# Shaping a minibinder against DNA gyrase subunit A

The target is DNA gyrase subunit A from Pseudonocardia, possibly just one domain: MRPEGPQFSPEEHAEQLRLARERLAQLESLDLALGRWREVVEAIAASANRAEAVAALRGLLGVDENGAHSIVQLQWARLTRDTVGHIRQEIEEIRRDIDQLGG

The 67-residue binder starts as: MPVKSVEDFLREMVREVKRARRKFRENPDNGEKREYYLKRINLLEERIRWYIYLFFDDPEEAEKLLQ

Predicted starting complex, target first:
């Protein structure tokens, strides 16, 4: 019996790595926004519409378009310290997942 | 290229839970694999619940996707 759990086929392995990397990029974009939340709020408030806000956040934070859309869509009223702590904990967990996948 | 929406991310996460559940069912006699997939199901469901809480106005309605 193998001690490390089930083996992925090459296709499953590549898919798992892709999913983990995309999820990590999204979560890291949120963490950047949380660390610079005053600038994020100012950029959104200065924008005429959602498309302008997304563009402004990409420029401000250097995040990709998926990240910027996620920041705009985030339920900001729910971001108490325990919720933010969970985001950061999940970032570390997904980094570990990627390391275990060889990524 | 099309933007991957918050909803697209959620659909992918749900698909992964369903895959893990299927793997669990496919291994009725392998205790180590069953323990692995049960832990994976629980982990993925927890991640989905937090994701729903972060992005959705009505998290209780969105959690029905885990049913």
């Amino acid at each position: 019996m193998r001690p490390e759990g089930p083996q992925f086929s090459p296709e499953e392995h590549a898919e798992q790595l892709r999913l983990a990397r995309e999820r990590l990029a999204q979560l890291e974009s949120l963490d950047l926004a949380l660390g610079r939340w005053r600038e994020v709020v100012e950029a959104i408030a200065a924008s005429a519409n959602r498309a302008e806000a997304v563009a402004a956040l990409r420029g401000l934070l250097g995040v990709d378009e998926n990240g910027a859309h996620s920041i705009v869509q985030l339920q900001w009223a729910r971001l108490t310290r325990d919720t933010v702590g969970h985001i950061r904990q999940e970032i570390e967990e997904i980094r570990r997942d990627i390391d275990q996948l060889g990524g | 290229m099309p933007v991957k929406s918050v909803e697209d991310f959620l659909r992918e996460m749900v698909r992964e839970v369903k895959r893990a559940r299927r793997k669990f069912r496919e291994n009725p006699d392998n205790g180590e694999k069953r323990e692995y997939y049960l832990k994976r199901i629980n982990l993925l469901e927890e991640r989905i619940r937090w994701y729903i809480y972060l992005f959705f106005d009505d998290p209780e309605e969105a959690e029905k996707l885990l049913q």

The site spans several target helices and nearby loops, mixing charged and nonpolar side chains. Target residues are labelled as such; all others are the binder's. Every structure and outcome here is predicted, not measured, and real binding may differ.

## E7Q and R19A

What happens when helix 1 gives up two charges? The prediction hardly moves. Gln7 drops Glu7's hydrogen bond to target Gln73, and Ala19 loses a glancing contact with target Gln16, so both seem dispensable.

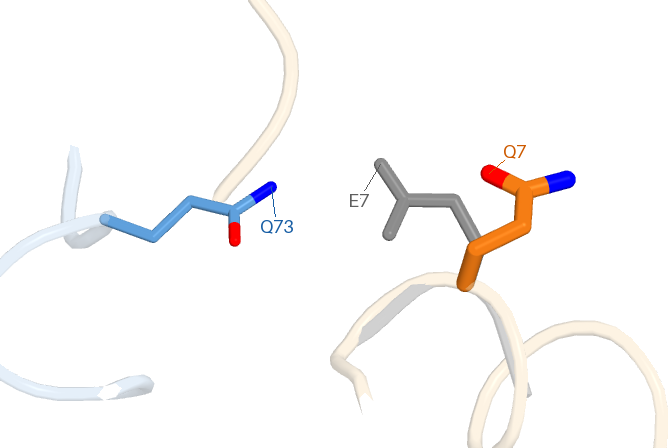
E7Q beside target Gln73, with old side chains gray, new ones orange and target residues blue. Dashes in these pictures mark polar contacts in a single prediction; only those that persist from model to model count as bonds in the text.

## W50R and F55N

How does helix 2 fare with two aromatics turned polar? This variant is expected to be a far weaker binder. Trp50 lay against target Thr83 and His86, and Phe55 against target Leu30, Ser70, Gln73 and Leu74. No reliable pose remains, so neither mutation can be singled out.

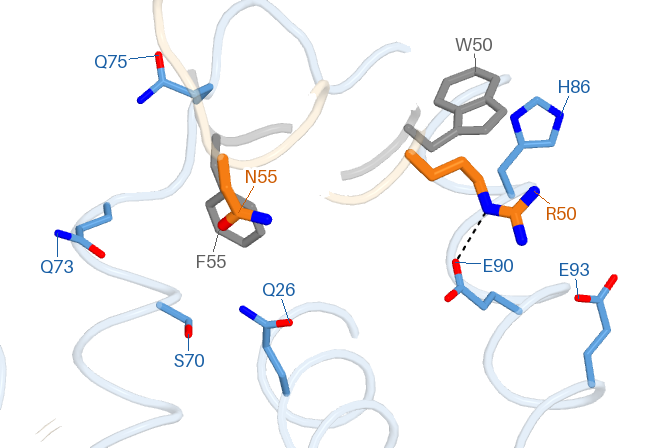
W50R and F55N near target Gln73 and His86.

## V3R and Y51W

What about larger residues in the opening loop and helix 2? The variant ties with the parent sequence in the prediction. Arg3 shifts from target Glu65 and His69 to Asp64 and Asn66. Trp51 gives up tyrosine's hydrogen bond to target Gln26 but rests against it and target Leu27.

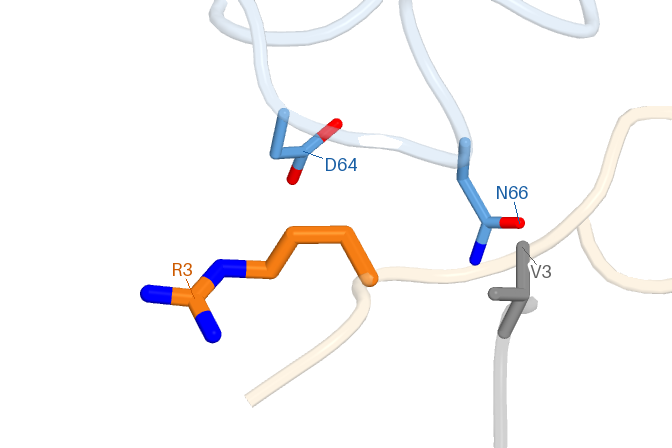
V3R near target Asp64 and Asn66, with the old binder overlaid on the new pose.

## Y37F and Y51H

And if both these helix 2 tyrosines change? The variant comes out ahead in the prediction and becomes the parent sequence. Tyr37 touched target Pro6; Phe37 meets target Gln7 and Phe8, plausibly a good setting for a nonpolar ring. His51 only grazes target Gln26, while Arg19 gains a salt bridge to target Glu12. Either mutation could be responsible.

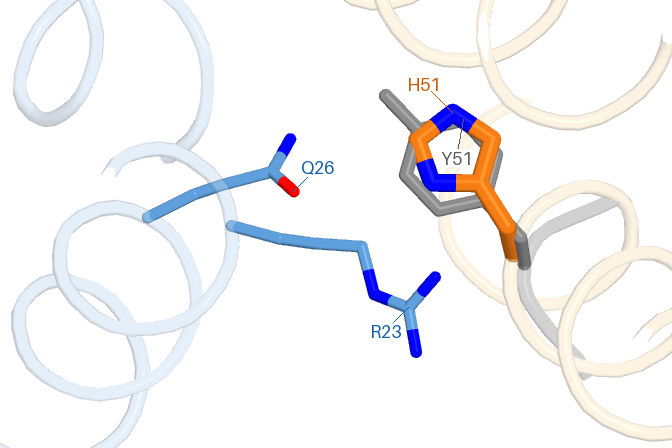
Y51H beside target Arg23 and Gln26.

## F9W and F37Q

What follows from a bigger ring in helix 1 and an amide in helix 2? A weaker binder is expected. Trp9 keeps its contacts and adds target Arg23, but Gln37 lets go of target Gln7 and Phe8, the likelier cost.

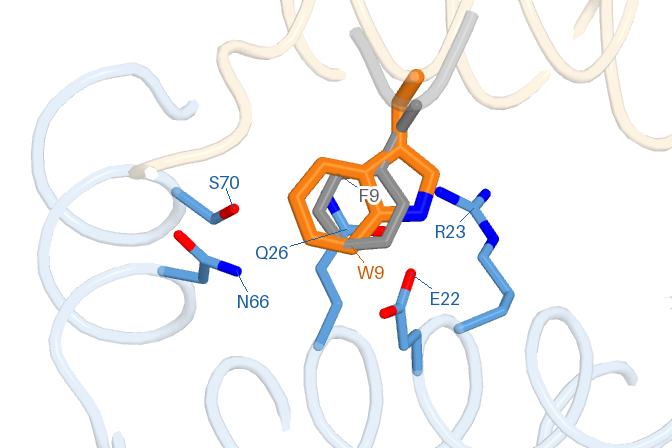
F9W near target Glu22, Arg23 and Gln26.

## R15M and R40K

Does replacing an arginine in each long helix matter? Predicted binding holds steady. Met15 forfeits a salt bridge to target Glu15, while Lys40 leans on target Phe8 as arginine did, probably through its similar hydrocarbon stem.

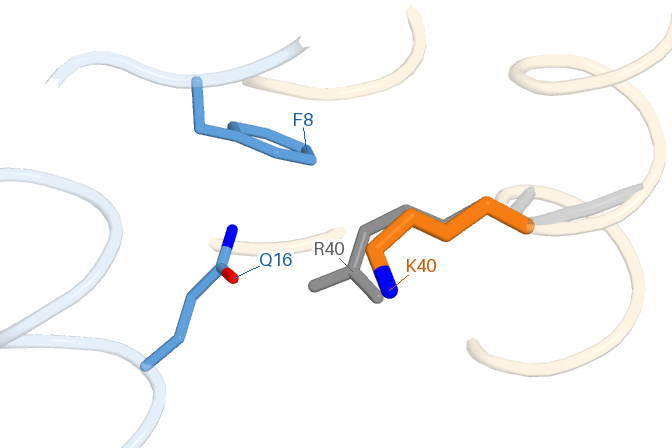
R40K beside target Phe8 and Gln16.

## E16K and Y53S

How about reversing a helix 1 charge and removing a helix 2 ring? The variant falls far behind in the prediction. Lys16 still touches target Leu19. Ser53 keeps the backbone hydrogen bond to target Arg78 but no longer packs against it, and Arg19 loses several contacts. The missing ring or the new charge could be to blame.

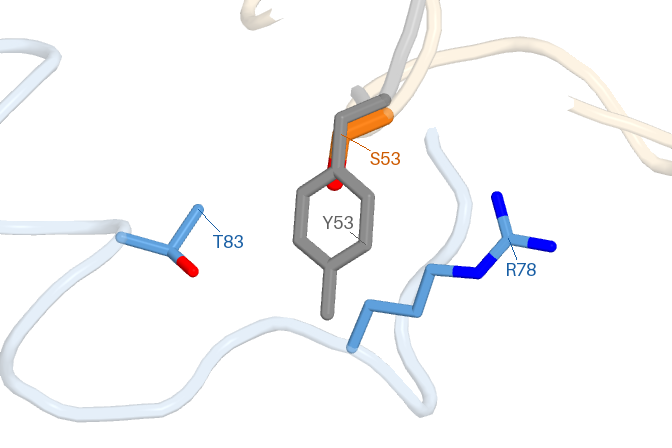
Y53S near target Arg78 and Thr83.

## W50A and Y53F

What if helix 2 sheds a tryptophan and a hydroxyl? The prediction is essentially unchanged. Ala50 abandons target Thr83 and His86, while Phe53 covers target Arg78 and Thr83. Neither the large ring at 50 nor the hydroxyl at 53 appears essential.

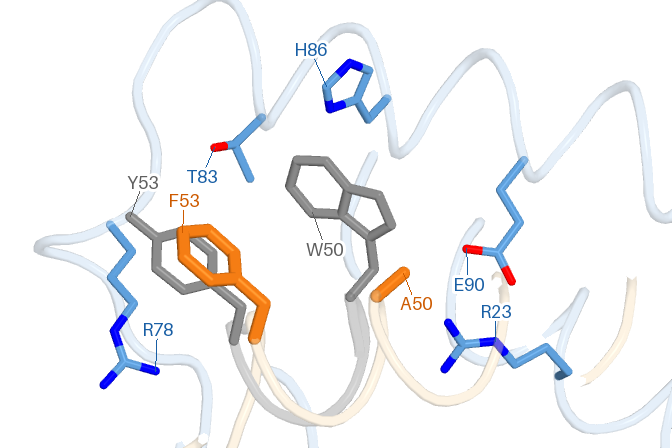
W50A and Y53F near target Arg78, Thr83 and His86.

## Y53W and F55N

Where do these two mutations at the end of helix 2 lead? They are expected to make a much weaker binder. Trp53 still holds target Arg78, but Asn55 leaves the patch around target Leu30 and Leu74 to hydrogen-bond with target Arg23, and the pose shifts. Having featured in two large setbacks, F55N is suspect.

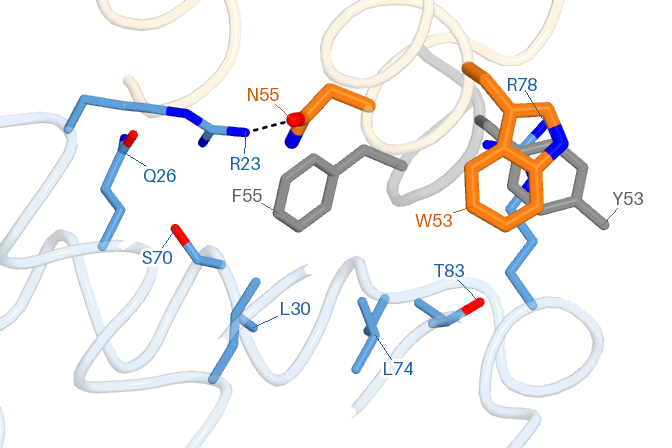
Y53W and F55N near target Arg23, Leu30, Leu74 and Arg78.

## V6I and M13Y

Does extra bulk on helix 1 change anything? The variant draws level in the prediction. Ile6 sits on target Ser70 and Gln73 as valine did, and position 13 simply trades target Arg23 for Leu19.

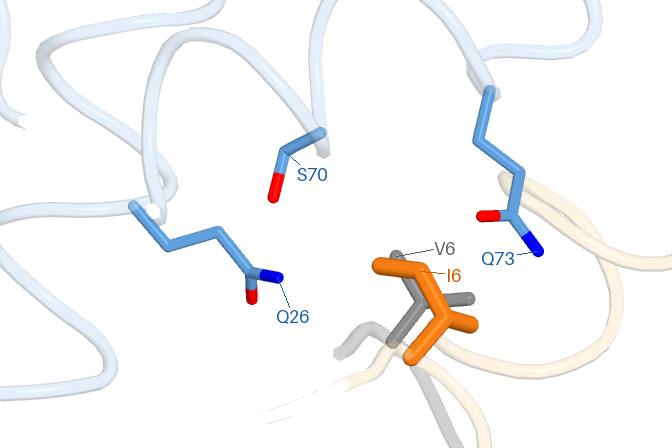
V6I beside target Ser70 and Gln73.

## K23M and F56L

What do aliphatic residues do in helix 1 and the loop after helix 2? This pair comes out behind in the prediction. Met23 loses lysine's salt bridge to target Glu12 and its contact with target Phe8. Leu56 preserves the backbone hydrogen bond to target Arg78, pointing to K23M as the likelier cause.

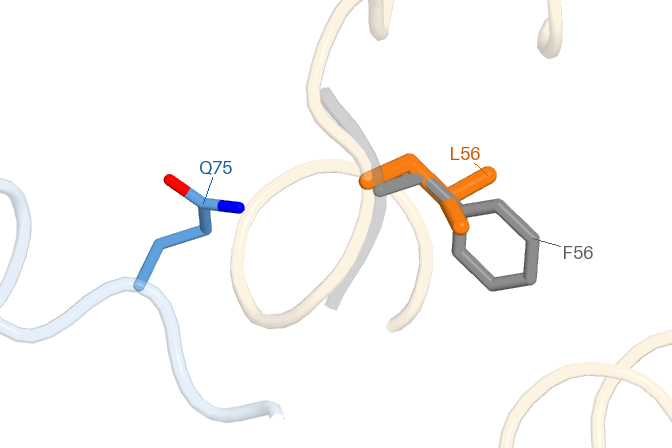
F56L near target Gln75.

## V6N and F9M

How does helix 1 take an amide and a flexible chain? Expected binding stays about the same. Asn6 replaces valine's packing with hydrogen bonds to target Gln26 and Gln73. Met9 covers target Glu22 and Gln26 much as phenylalanine did.

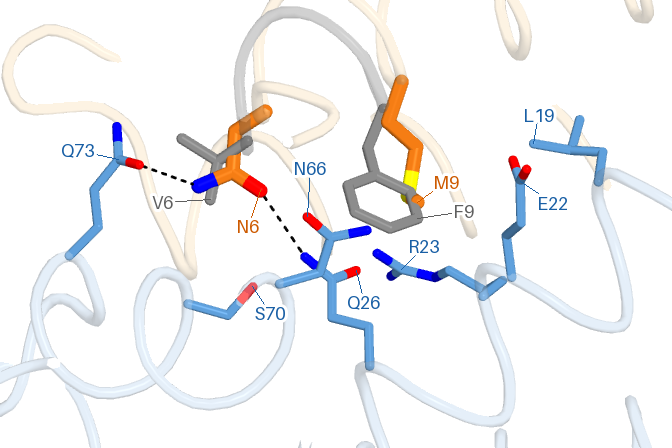
V6N and F9M near target Glu22, Gln26 and Gln73.

## F37M and R47K

What comes of two conservative swaps in helix 2? The variant is expected to be a weaker binder. Met37 loses target Gln7 and Phe8, as glutamine did. Lys47 still touches target Glu90 but lacks arginine's salt bridges to target Glu93 and Asp97, perhaps through shorter reach. Both losses may count.

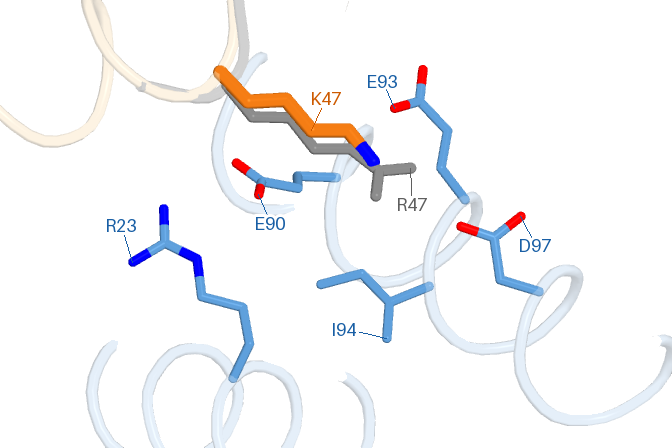
R47K near target Glu90, Glu93 and Asp97.

## K4Q and W50L

And a neutral opening-loop residue with a leucine in helix 2? The prediction barely changes. Gln4 sheds both attraction to target Glu22 and repulsion from target Arg18, which may cancel. Leu50 lacks tryptophan's hydrogen bond but fits against target His86, Ile87 and Glu90.

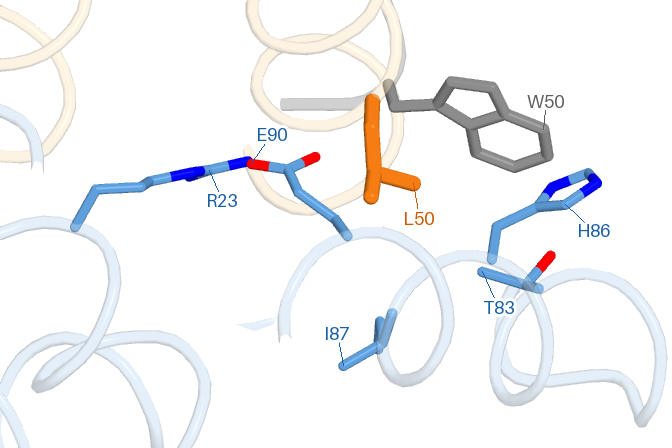
W50L beside target His86, Ile87 and Glu90.

## F9K and E16F

What if helix 1 swaps a ring for a charge, and a charge for a ring? A stronger binder is expected, and it becomes the parent sequence. Glu16 touched only target Leu19; Phe16 spreads across target Phe8, Glu12, Glu15, Gln16 and Leu19, plausibly burying more surface while removing an acid near two others. Lys9 turns packing against target Glu22 into a salt bridge, despite nearby target Arg18. The mutations' shares cannot be separated.

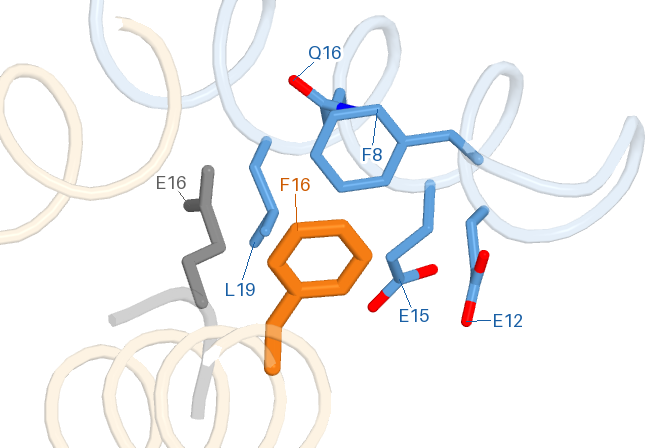
E16F among target Phe8, Glu12, Glu15, Gln16 and Leu19.

## M1P and D57P

How do two loop prolines fare? The variant keeps pace in the prediction. Pro1 loses only a faint contact with target Glu22. Pro57 rests against target Gln75 instead of hydrogen-bonding to it, and retains the backbone bond to target Arg78.

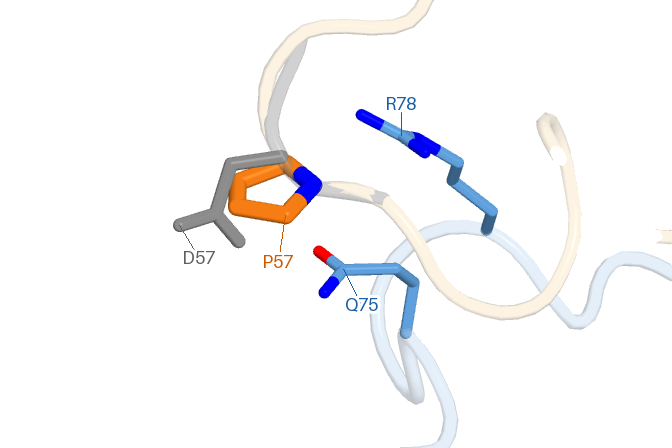
D57P beside target Gln75 and Arg78.

## V3Y and F55S

What happens when the opening loop gains a ring and helix 2 loses one? Predicted binding is much the same. Tyr3 keeps target Glu65 and adds His69, while Ser55 gives up nearly all of phenylalanine's packing. The contacts do not explain why serine passes where asparagine variants fell behind; Tyr3 or the newer parent sequence may compensate.

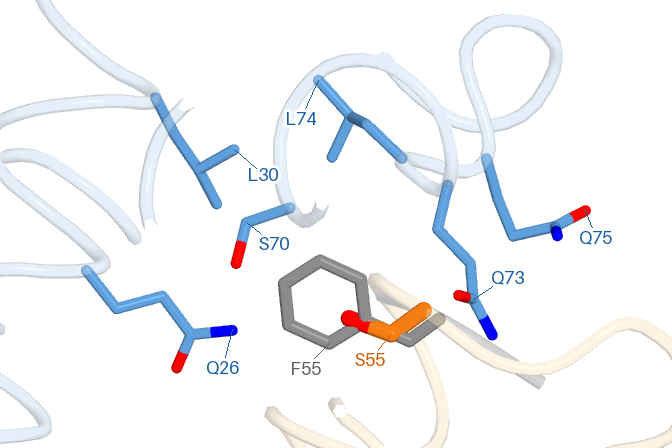
F55S near target Gln26, Leu30, Gln73 and Leu74.

## Y53F and D57P

How do these mutations around the end of helix 2 combine? They leave the prediction about even. Phe53 keeps tyrosine's packing against target Arg78, and both positions retain backbone hydrogen bonds to it, although Pro57 loses the bond to target Gln75.

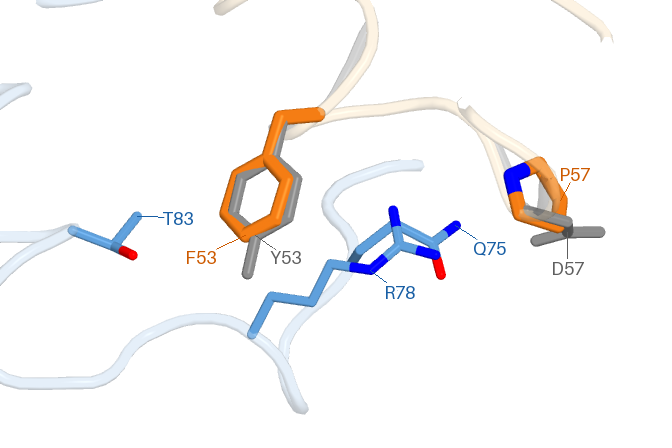
Y53F and D57P near target Gln75 and Arg78.

## The resulting design

The best design carries Y37F, Y51H, F9K and E16F: MPVKSVEDKLREMVRFVKRARRKFRENPDNGEKREYFLKRINLLEERIRWHIYLFFDDPEEAEKLLQ

It comes out far ahead of the start in the prediction, with a confidently modelled interface.

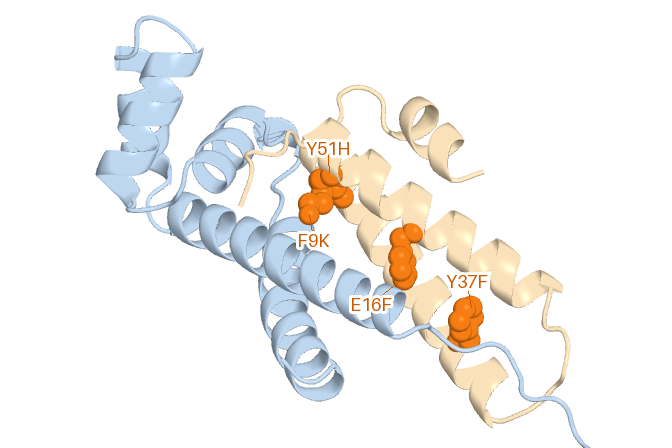
The final complex, with the target pale blue, the binder pale orange and changed side chains as orange spheres.

## What this target wants

The predictions favor phenylalanines at binder positions 16 and 37, both against target Phe8. They also favor positive side chains facing target acids: Lys23 at target Glu12, Arg47 at target Glu90 and Asp97, and possibly Lys9 at target Glu22.

At the other end, the models favor an aromatic at 53 against target Arg78, with Leu54 on target Leu74 and Ile87 and backbone hydrogen bonds along this stretch. Phe55 packs broadly but is not always required. Positions 3, 6 and 57 appear tolerant, and 50 accepts alanine or leucine.

The predictions argue against asparagine at 55, glutamine or methionine at 37, and the pairing of Lys16 with Ser53. Removing Lys23 or Arg47 also looks risky. Because mutations come in pairs throughout, each single-position preference remains an inference.